Q: What surface does this antibody Fv cover on its target, an NLP/P60 family protein from an unclassified Desulfosporosinus?

Target sequence, possibly a single domain: MHILQIGSTGDDVIELQSTLSILKYKPGMTDGIYGVKTAFAVIQFQKDNGIVADGIVGPITWAYLQRLMATKTAFN

Starting Fv: VH: EVQLVESGGGLVQPGGSLRLSCAASGFTFSKSKMNWVRQAPGKGLEWVGFIYEKNGTVTTEYSTSVKGRFTISRDNSKNTLYLQMNSLRAEDTAVYYCAREGFTPSGDFWGQGTLVTVSS VL: DIQMTQSPSSLSASVGDRVTITCRASSSNRYLHWYQQKPGKAPKLLIYDTDELQSGVPSRFSGSGSGTDYTLTISSLQPEDFATYYCQQYRVNLQTFGQGTKLEIK

Modelled complex:
Amino acid sequence: MHILQIGSTGDDVIELQSTLSILKYKPGMTDGIYGVKTAFAVIQFQKDNGIVADGIVGPITWAYLQRLMATKTAFN
Amino acid sequence: EVQLVESGGGLVQPGGSLRLSCAASGFTFSKSKMNWVRQAPGKGLEWVGFIYEKNGTVTTEYSTSVKGRFTISRDNSKNTLYLQMNSLRAEDTAVYYCAREGFTPSGDFWGQGTLVTVSS
Amino acid sequence: DIQMTQSPSSLSASVGDRVTITCRASSSNRYLHWYQQKPGKAPKLLIYDTDELQSGVPSRFSGSGSGTDYTLTISSLQPEDFATYYCQQYRVNLQTFGQGTKLEIK
Repeated sequence: MHILQIGSTGDDVIELQSTLSILKYKPGMTDGIYGVKTAFAVIQFQKDNGIVADGIVGPITWAYLQRLMATKTAFN
Repeated sequence: EVQLVESGGGLVQPGGSLRLSCAASGFTFSKSKMNWVRQAPGKGLEWVGFIYEKNGTVTTEYSTSVKGRFTISRDNSKNTLYLQMNSLRAEDTAVYYCAREGFTPSGDFWGQGTLVTVSS
Repeated sequence: DIQMTQSPSSLSASVGDRVTITCRASSSNRYLHWYQQKPGKAPKLLIYDTDELQSGVPSRFSGSGSGTDYTLTISSLQPEDFATYYCQQYRVNLQTFGQGTKLEIK
């Protein structure tokens, strides 16, 4: 698990951006480039969940994202 | 065809213990986030806690009213959710519901509840 | 901690009326859900994430809101809508229900 923040790029940023979009945040394009729109979406997510709103995706923010995503899946 | 059936409710004295069960069927229990929610007679809903398991990691969280006294567990081989209640108080008297959480068009399901009465 | 205040605690209305129930949270959060509960029955999710209708919920139900103020609206009340309604603010490790609003036939 590694830190994602402004300047990060790659497949894990794509996954973050897709996750934020499903959760109705506005991270911008799902382009694998962690820019200011992605950072702002992370900050809004962090505020909504009562965690430090620094626009940086560490282990805590990532765990919260994954738990929220679990509420969006019907396991039949 | 999703079913959740709570059992194990009854009369218990203050300070006592009781274990509730929730039998689940019709969905993939092991992957689902499960909640306990209670409702005192004539009163509103109160969230008790949840259990969620992913990649071998089990996460539980509890409301402040029950933390330290109640424990949520699950047995995936029996498709059963449990609530162990210790140090029971009169204010724990309620109908207890188990629920599969899903904020999707058709993901939310609740059992019919089981009554716990804490009285001397 | 999150506190949820619903208004009103109860109201009486006639079939065909437009009904509005409000929920105020102590802090803003977009994960605000609405449940319906009839006597002797388990709650039923109506609306999730402020304004998304659950499957099978009639379009006369709608949700709105932002920040700390949220509203459930029933545009034309039907006989089956007389029930108690709860809002829920959802965070990953804390969930809080409002105290409920009982909707009764006039």

A: A mostly helical patch. VH lies along the target's Q66, R67, A70, T71 and K72. VL shares that stretch, covers Y64 and L68, and reaches K24, Y25, D48 and N49. Residues tagged VH or VL belong to the binder and the rest to the target, with each chain numbered sequentially rather than by an antibody scheme. All structures and outcomes here are computed, not measured. Each mutant is compared with the working design, the best so far.

Q: VL D49, in CDR-L2, forms a salt bridge with K72. What does VL D49G do?

A: It is a poorer predicted binder, with no reliable placement on the target. Glycine has no side chain to pair with the lysine, so the lost charge is a likely cause.

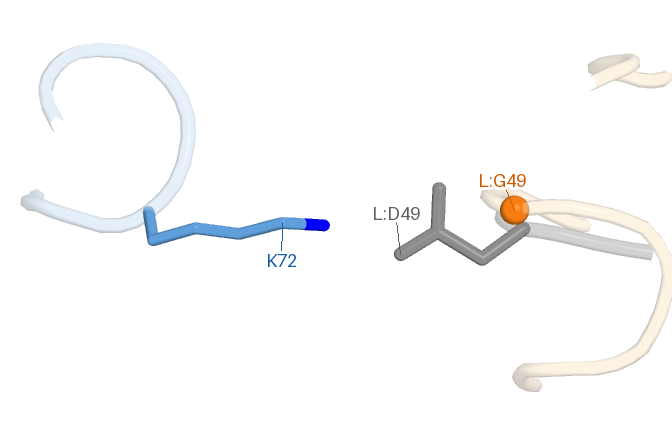
VL D49G near K72, overlaid on the working design's pose, with the old side chain in gray, the new residue in orange and target residues in blue. Here and below, any dashes link polar atoms that lie close in one sampled model; the text follows the consensus of the predictions, so the two can differ.

Q: VH T104, in CDR-H3, rests against K72. VL R30, in CDR-L1, lies on Y25 and pairs with D48. How does VH T104A + VL R30P fare?

A: It comes out behind in the prediction, and its docking is uncertain. Alanine offers less surface, while proline removes a charge and restricts the backbone. Either could be responsible.

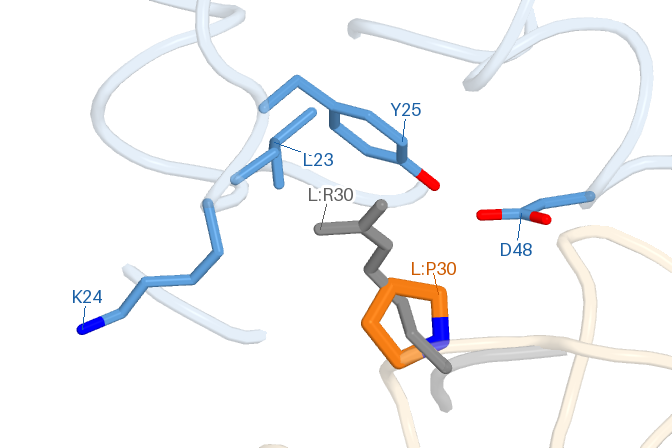
VL R30P beside the target's L23, K24, Y25 and D48.

Q: VH T59, in CDR-H2, touches R67. What about VH T59R?

A: The mutant is less likely to bind, by the model, which settles on no clear arrangement. A long, positive side chain may be awkward beside the target's own arginine.

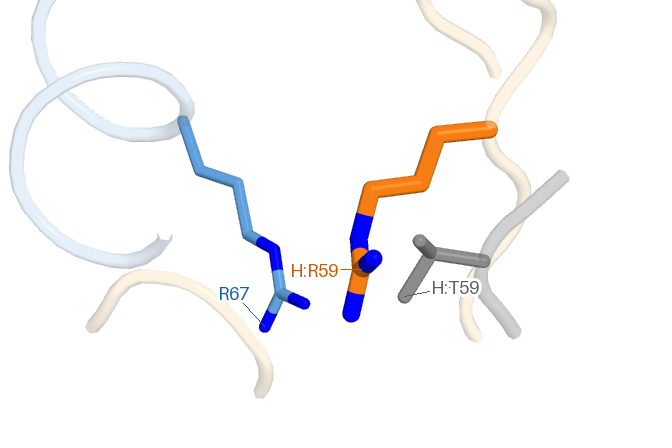
VH T59R next to the target's R67.

Q: VH E101, in CDR-H3, contacts T71, and the framework residue VL Y48 grazes K72. What follows from VH E101W + VL Y48R?

A: The pair is predicted to be damaging, and no trustworthy complex emerges. Removing an acid and adding a base makes the surface near K72 more positive, and tryptophan may crowd T71, but these effects cannot be separated.

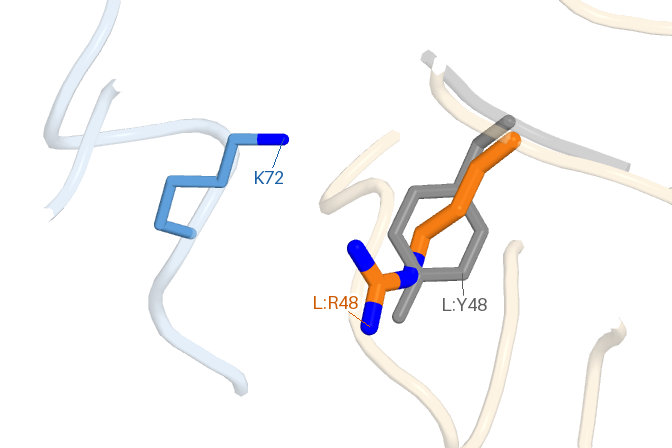
VL Y48R near K72, superimposed on the working design's pose.

Q: VH Y52, in CDR-H2, lies against R67 and A70. And VH Y52D?

A: It is expected to reduce affinity, and leaves the binding mode unresolved. Aspartate could in principle pair with R67, but it probably cannot replace the broad surface a ring offers to arginine and alanine.

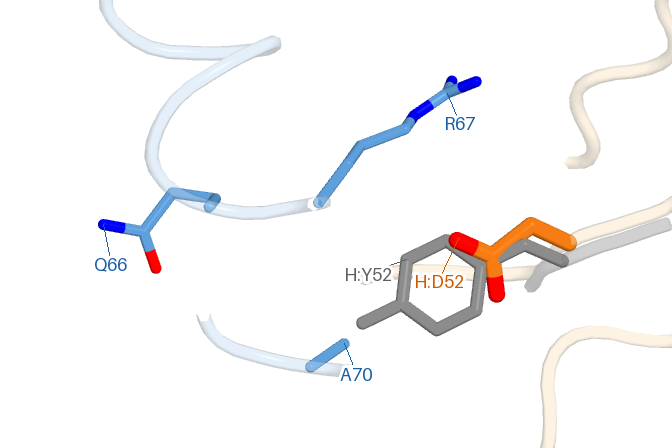
VH Y52D with the target's Q66, R67 and A70.

Q: VH F27, in CDR-H1, only brushes F75 and N76. VL V92, in CDR-L3, nestles among Y64, R67 and L68. What happens with VH F27S + VL V92I?

A: This mutant falls behind in the prediction, without a dependable structure for the complex. Isoleucine may be too large for its niche, or losing phenylalanine may unsettle CDR-H1.

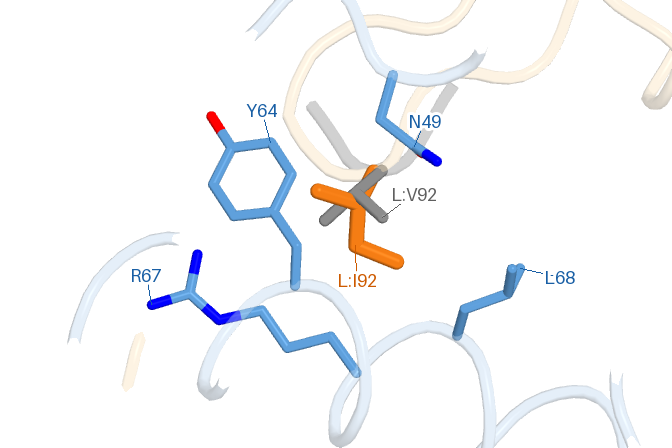
VL V92I among the target's N49, Y64, R67 and L68.

Q: VH Y52F + VL R30Y changes the ring on R67 and A70 and the arginine on Y25 and D48. What is the result?

A: A poorer predicted binder, whose position is in doubt. Phenylalanine drops only a hydroxyl, whereas tyrosine cannot form the salt bridge with D48. The VL change looks more disruptive, though neither is tested alone.

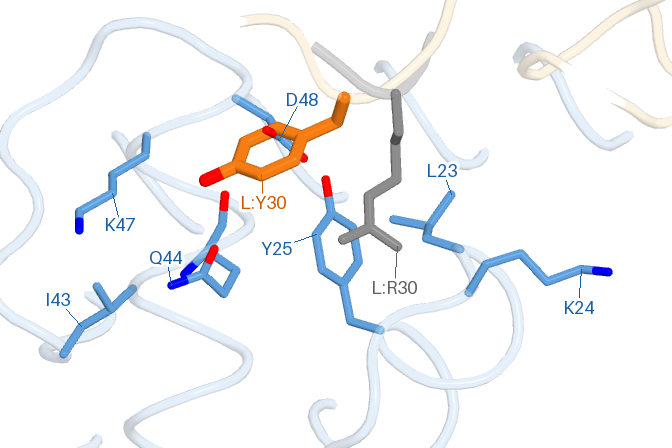
VL R30Y near target residues including K24, Y25, K47 and D48, overlaid on the working design's pose.

Q: VL Y90, in CDR-L3, covers L68 and T71. How does VH Y52V + VL Y90H do, with VH Y52 again the residue on R67 and A70?

A: By the model it is less likely to bind, and no convincing fit appears. Both substitutions shrink an aromatic contact, and histidine is a more polar neighbor for L68, so either may contribute.

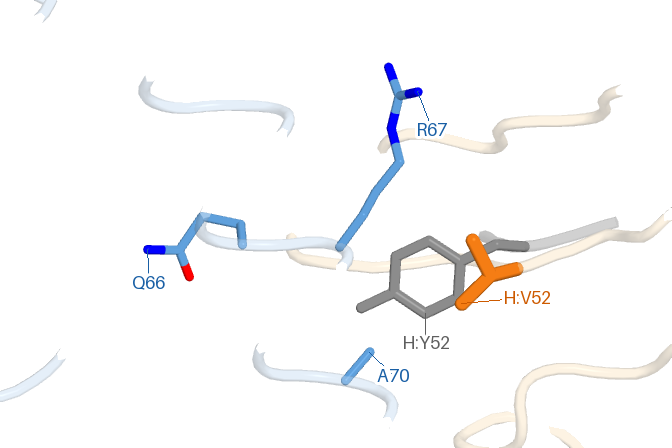
VH Y52V near Q66, R67 and A70, placed on the working design's pose.

Q: VL N93, in CDR-L3, hydrogen-bonds to Y64. What does VL N93I bring?

A: It is predicted to be damaging, with the Fv's orientation left uncertain. Isoleucine's side chain cannot hydrogen-bond, which suggests that Y64 is better served by a polar partner here.

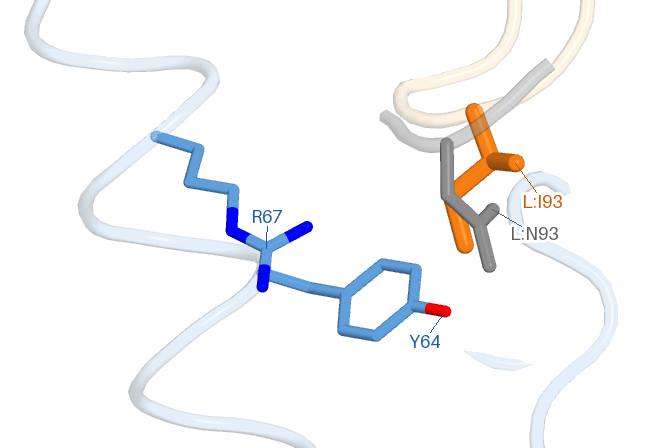
VL N93I beside the target's Y64 and R67.

Q: Back at the threonine touching R67, what about VH T59I?

A: Affinity is expected to drop, and the complex is poorly defined. Isoleucine adds no charge, so repulsion cannot explain both substitutions here. Extra bulk or the missing hydroxyl might.

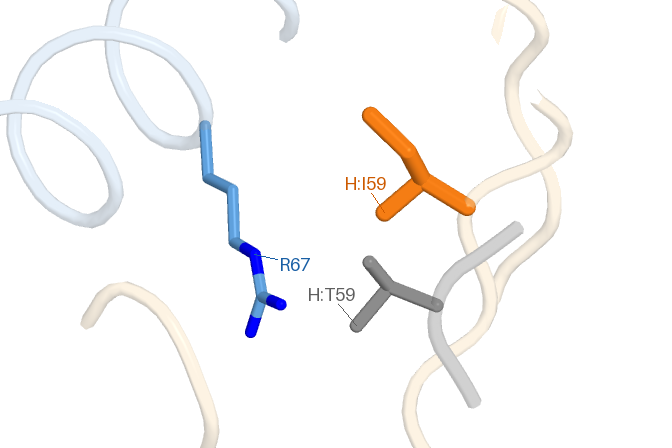
VH T59I alongside the target's R67.

Q: VL V92F puts a ring where valine meets Y64, R67 and L68. How does it compare?

A: The prediction places it behind the working design and gives no firm docking. The niche may be too tight for phenylalanine.

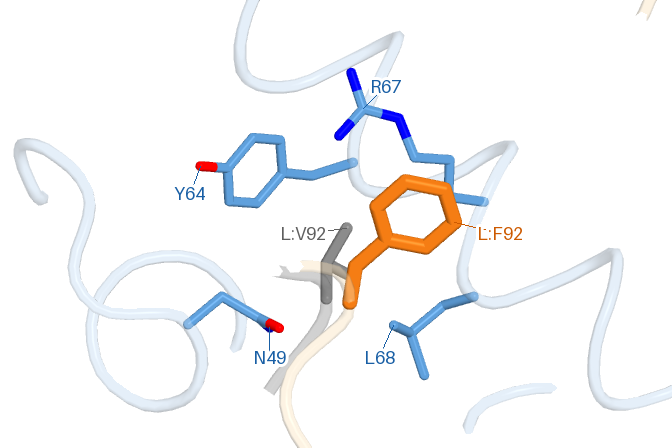
VL V92F among N49, Y64, R67 and L68, superimposed on the working design's pose.

Q: VL N29, in CDR-L1, hydrogen-bonds to the backbone of D48. What about VH T59I + VL N29I, which also replaces the threonine on R67?

A: It too is a poorer predicted binder with no credible placement. Isoleucine gives up the side-chain hydrogen bond, but VH T59I already does badly alone, so little is learned about VL position 29.

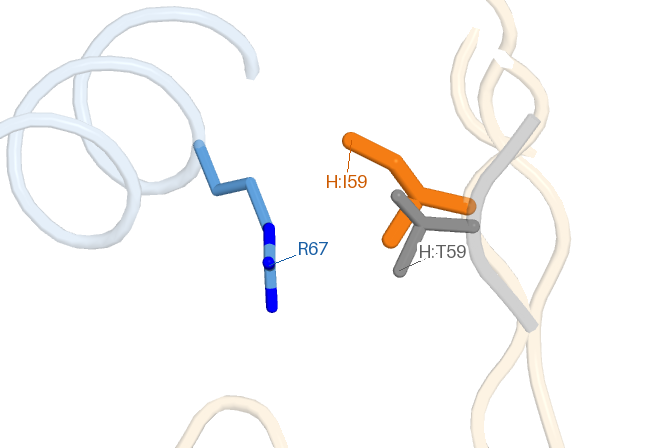
VH T59I near R67, overlaid on the working design's pose.

Q: VL Y31, in CDR-L1, hydrogen-bonds to Y25 and leans on Y25 and L68, while VH Y52 covers R67 and A70. What comes of VH Y52S + VL Y31K?

A: The combination is expected to reduce affinity, and the model cannot place it with confidence. Serine is small, and lysine brings a charge toward a leucine. Losing either ring could account for the result.

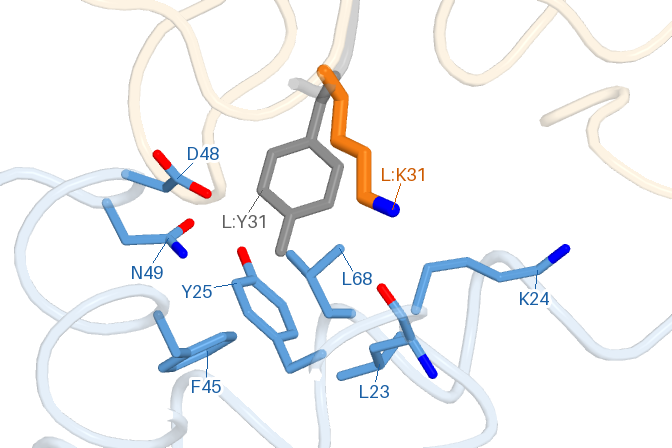
VL Y31K near target residues including Y25, D48, N49 and L68, set on the working design's pose.

Q: VL N29S + VL V92P changes the asparagine bonded to D48's backbone and the valine among Y64, R67 and L68. How does it fare?

A: It comes out far ahead in the prediction and becomes the working design. VL S29 keeps the hydrogen bond and also sits against D48. VL P92 retains valine's neighbors and adds N49, which VL Y31 now touches too.

The smaller serine may let CDR-L1 sit closer. Proline is compact and may steady CDR-L3, in keeping with the setbacks for larger residues there. Neither substitution is tested alone, so the credit belongs to the pair.

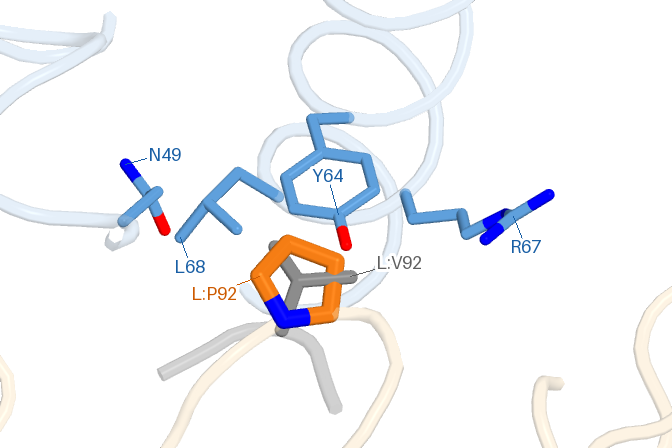
VL V92P with the target's N49, Y64, R67 and L68.

Q: On that design, what does VH Y52W do to the contact with R67 and A70?

A: It is predicted to be advantageous, a clear though smaller gain, and is carried forward. Tryptophan keeps both contacts and extends to Q66. Its broader ring probably covers more of the helix, consistent with every mutant carrying a smaller residue here falling behind, although most have another change too.

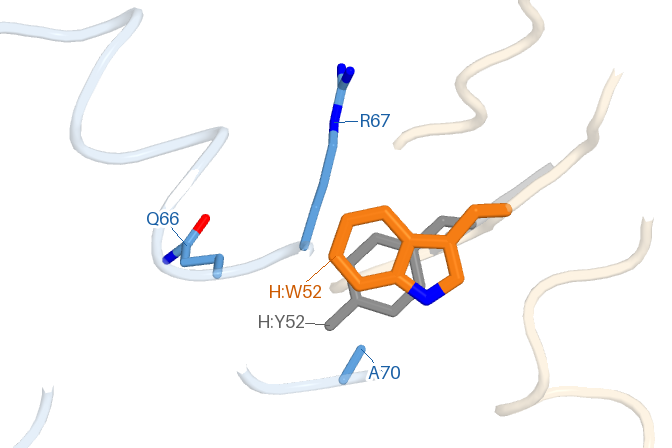
VH Y52W against the target's Q66, R67 and A70.

Q: Which design is best overall?

A: The one carrying VH Y52W + VL N29S + VL V92P. It is a far better predicted binder than the start, with a confidently modelled interface.

Final Fv: VH: EVQLVESGGGLVQPGGSLRLSCAASGFTFSKSKMNWVRQAPGKGLEWVGFIWEKNGTVTTEYSTSVKGRFTISRDNSKNTLYLQMNSLRAEDTAVYYCAREGFTPSGDFWGQGTLVTVSS VL: DIQMTQSPSSLSASVGDRVTITCRASSSSRYLHWYQQKPGKAPKLLIYDTDELQSGVPSRFSGSGSGTDYTLTISSLQPEDFATYYCQQYRPNLQTFGQGTKLEIK

Some unchanged residues have different contacts in this complex. VH T28 and VH K31 meet F75, and VL R30 hydrogen-bonds to the backbone of L23 and K24, touching D48 without the earlier salt bridge. VH K54 and VH T59 no longer figure among the contacts.

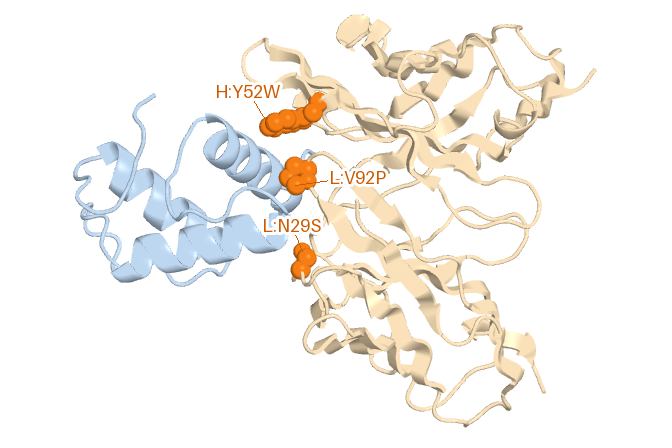
The whole final complex, with the target in pale blue, the binder in pale orange and side chains that differ from the start as orange spheres.

Q: What does this target want from a binder?

A: The predictions favor a broad aromatic at VH 52 over Q66, R67 and A70, and a compact proline at VL 92 together with a small hydrogen-bonding residue at VL 29. They support keeping the acid at VL 49 for K72, a polar partner at VL 93 for Y64, and threonine at VH 59.

The modelled interface also rests on tyrosines at VL 31 and VL 90 around L68, arginine at VL 30, VL E52 paired with K24, and VH E101, F103 and T104 along T71 and K72. The evidence for these is weaker, since none is changed alone.

The predictions argue against shrinking the aromatic contacts, adding bulk at VL 92 or VH 59, and stripping away the partners of K72 and Y64.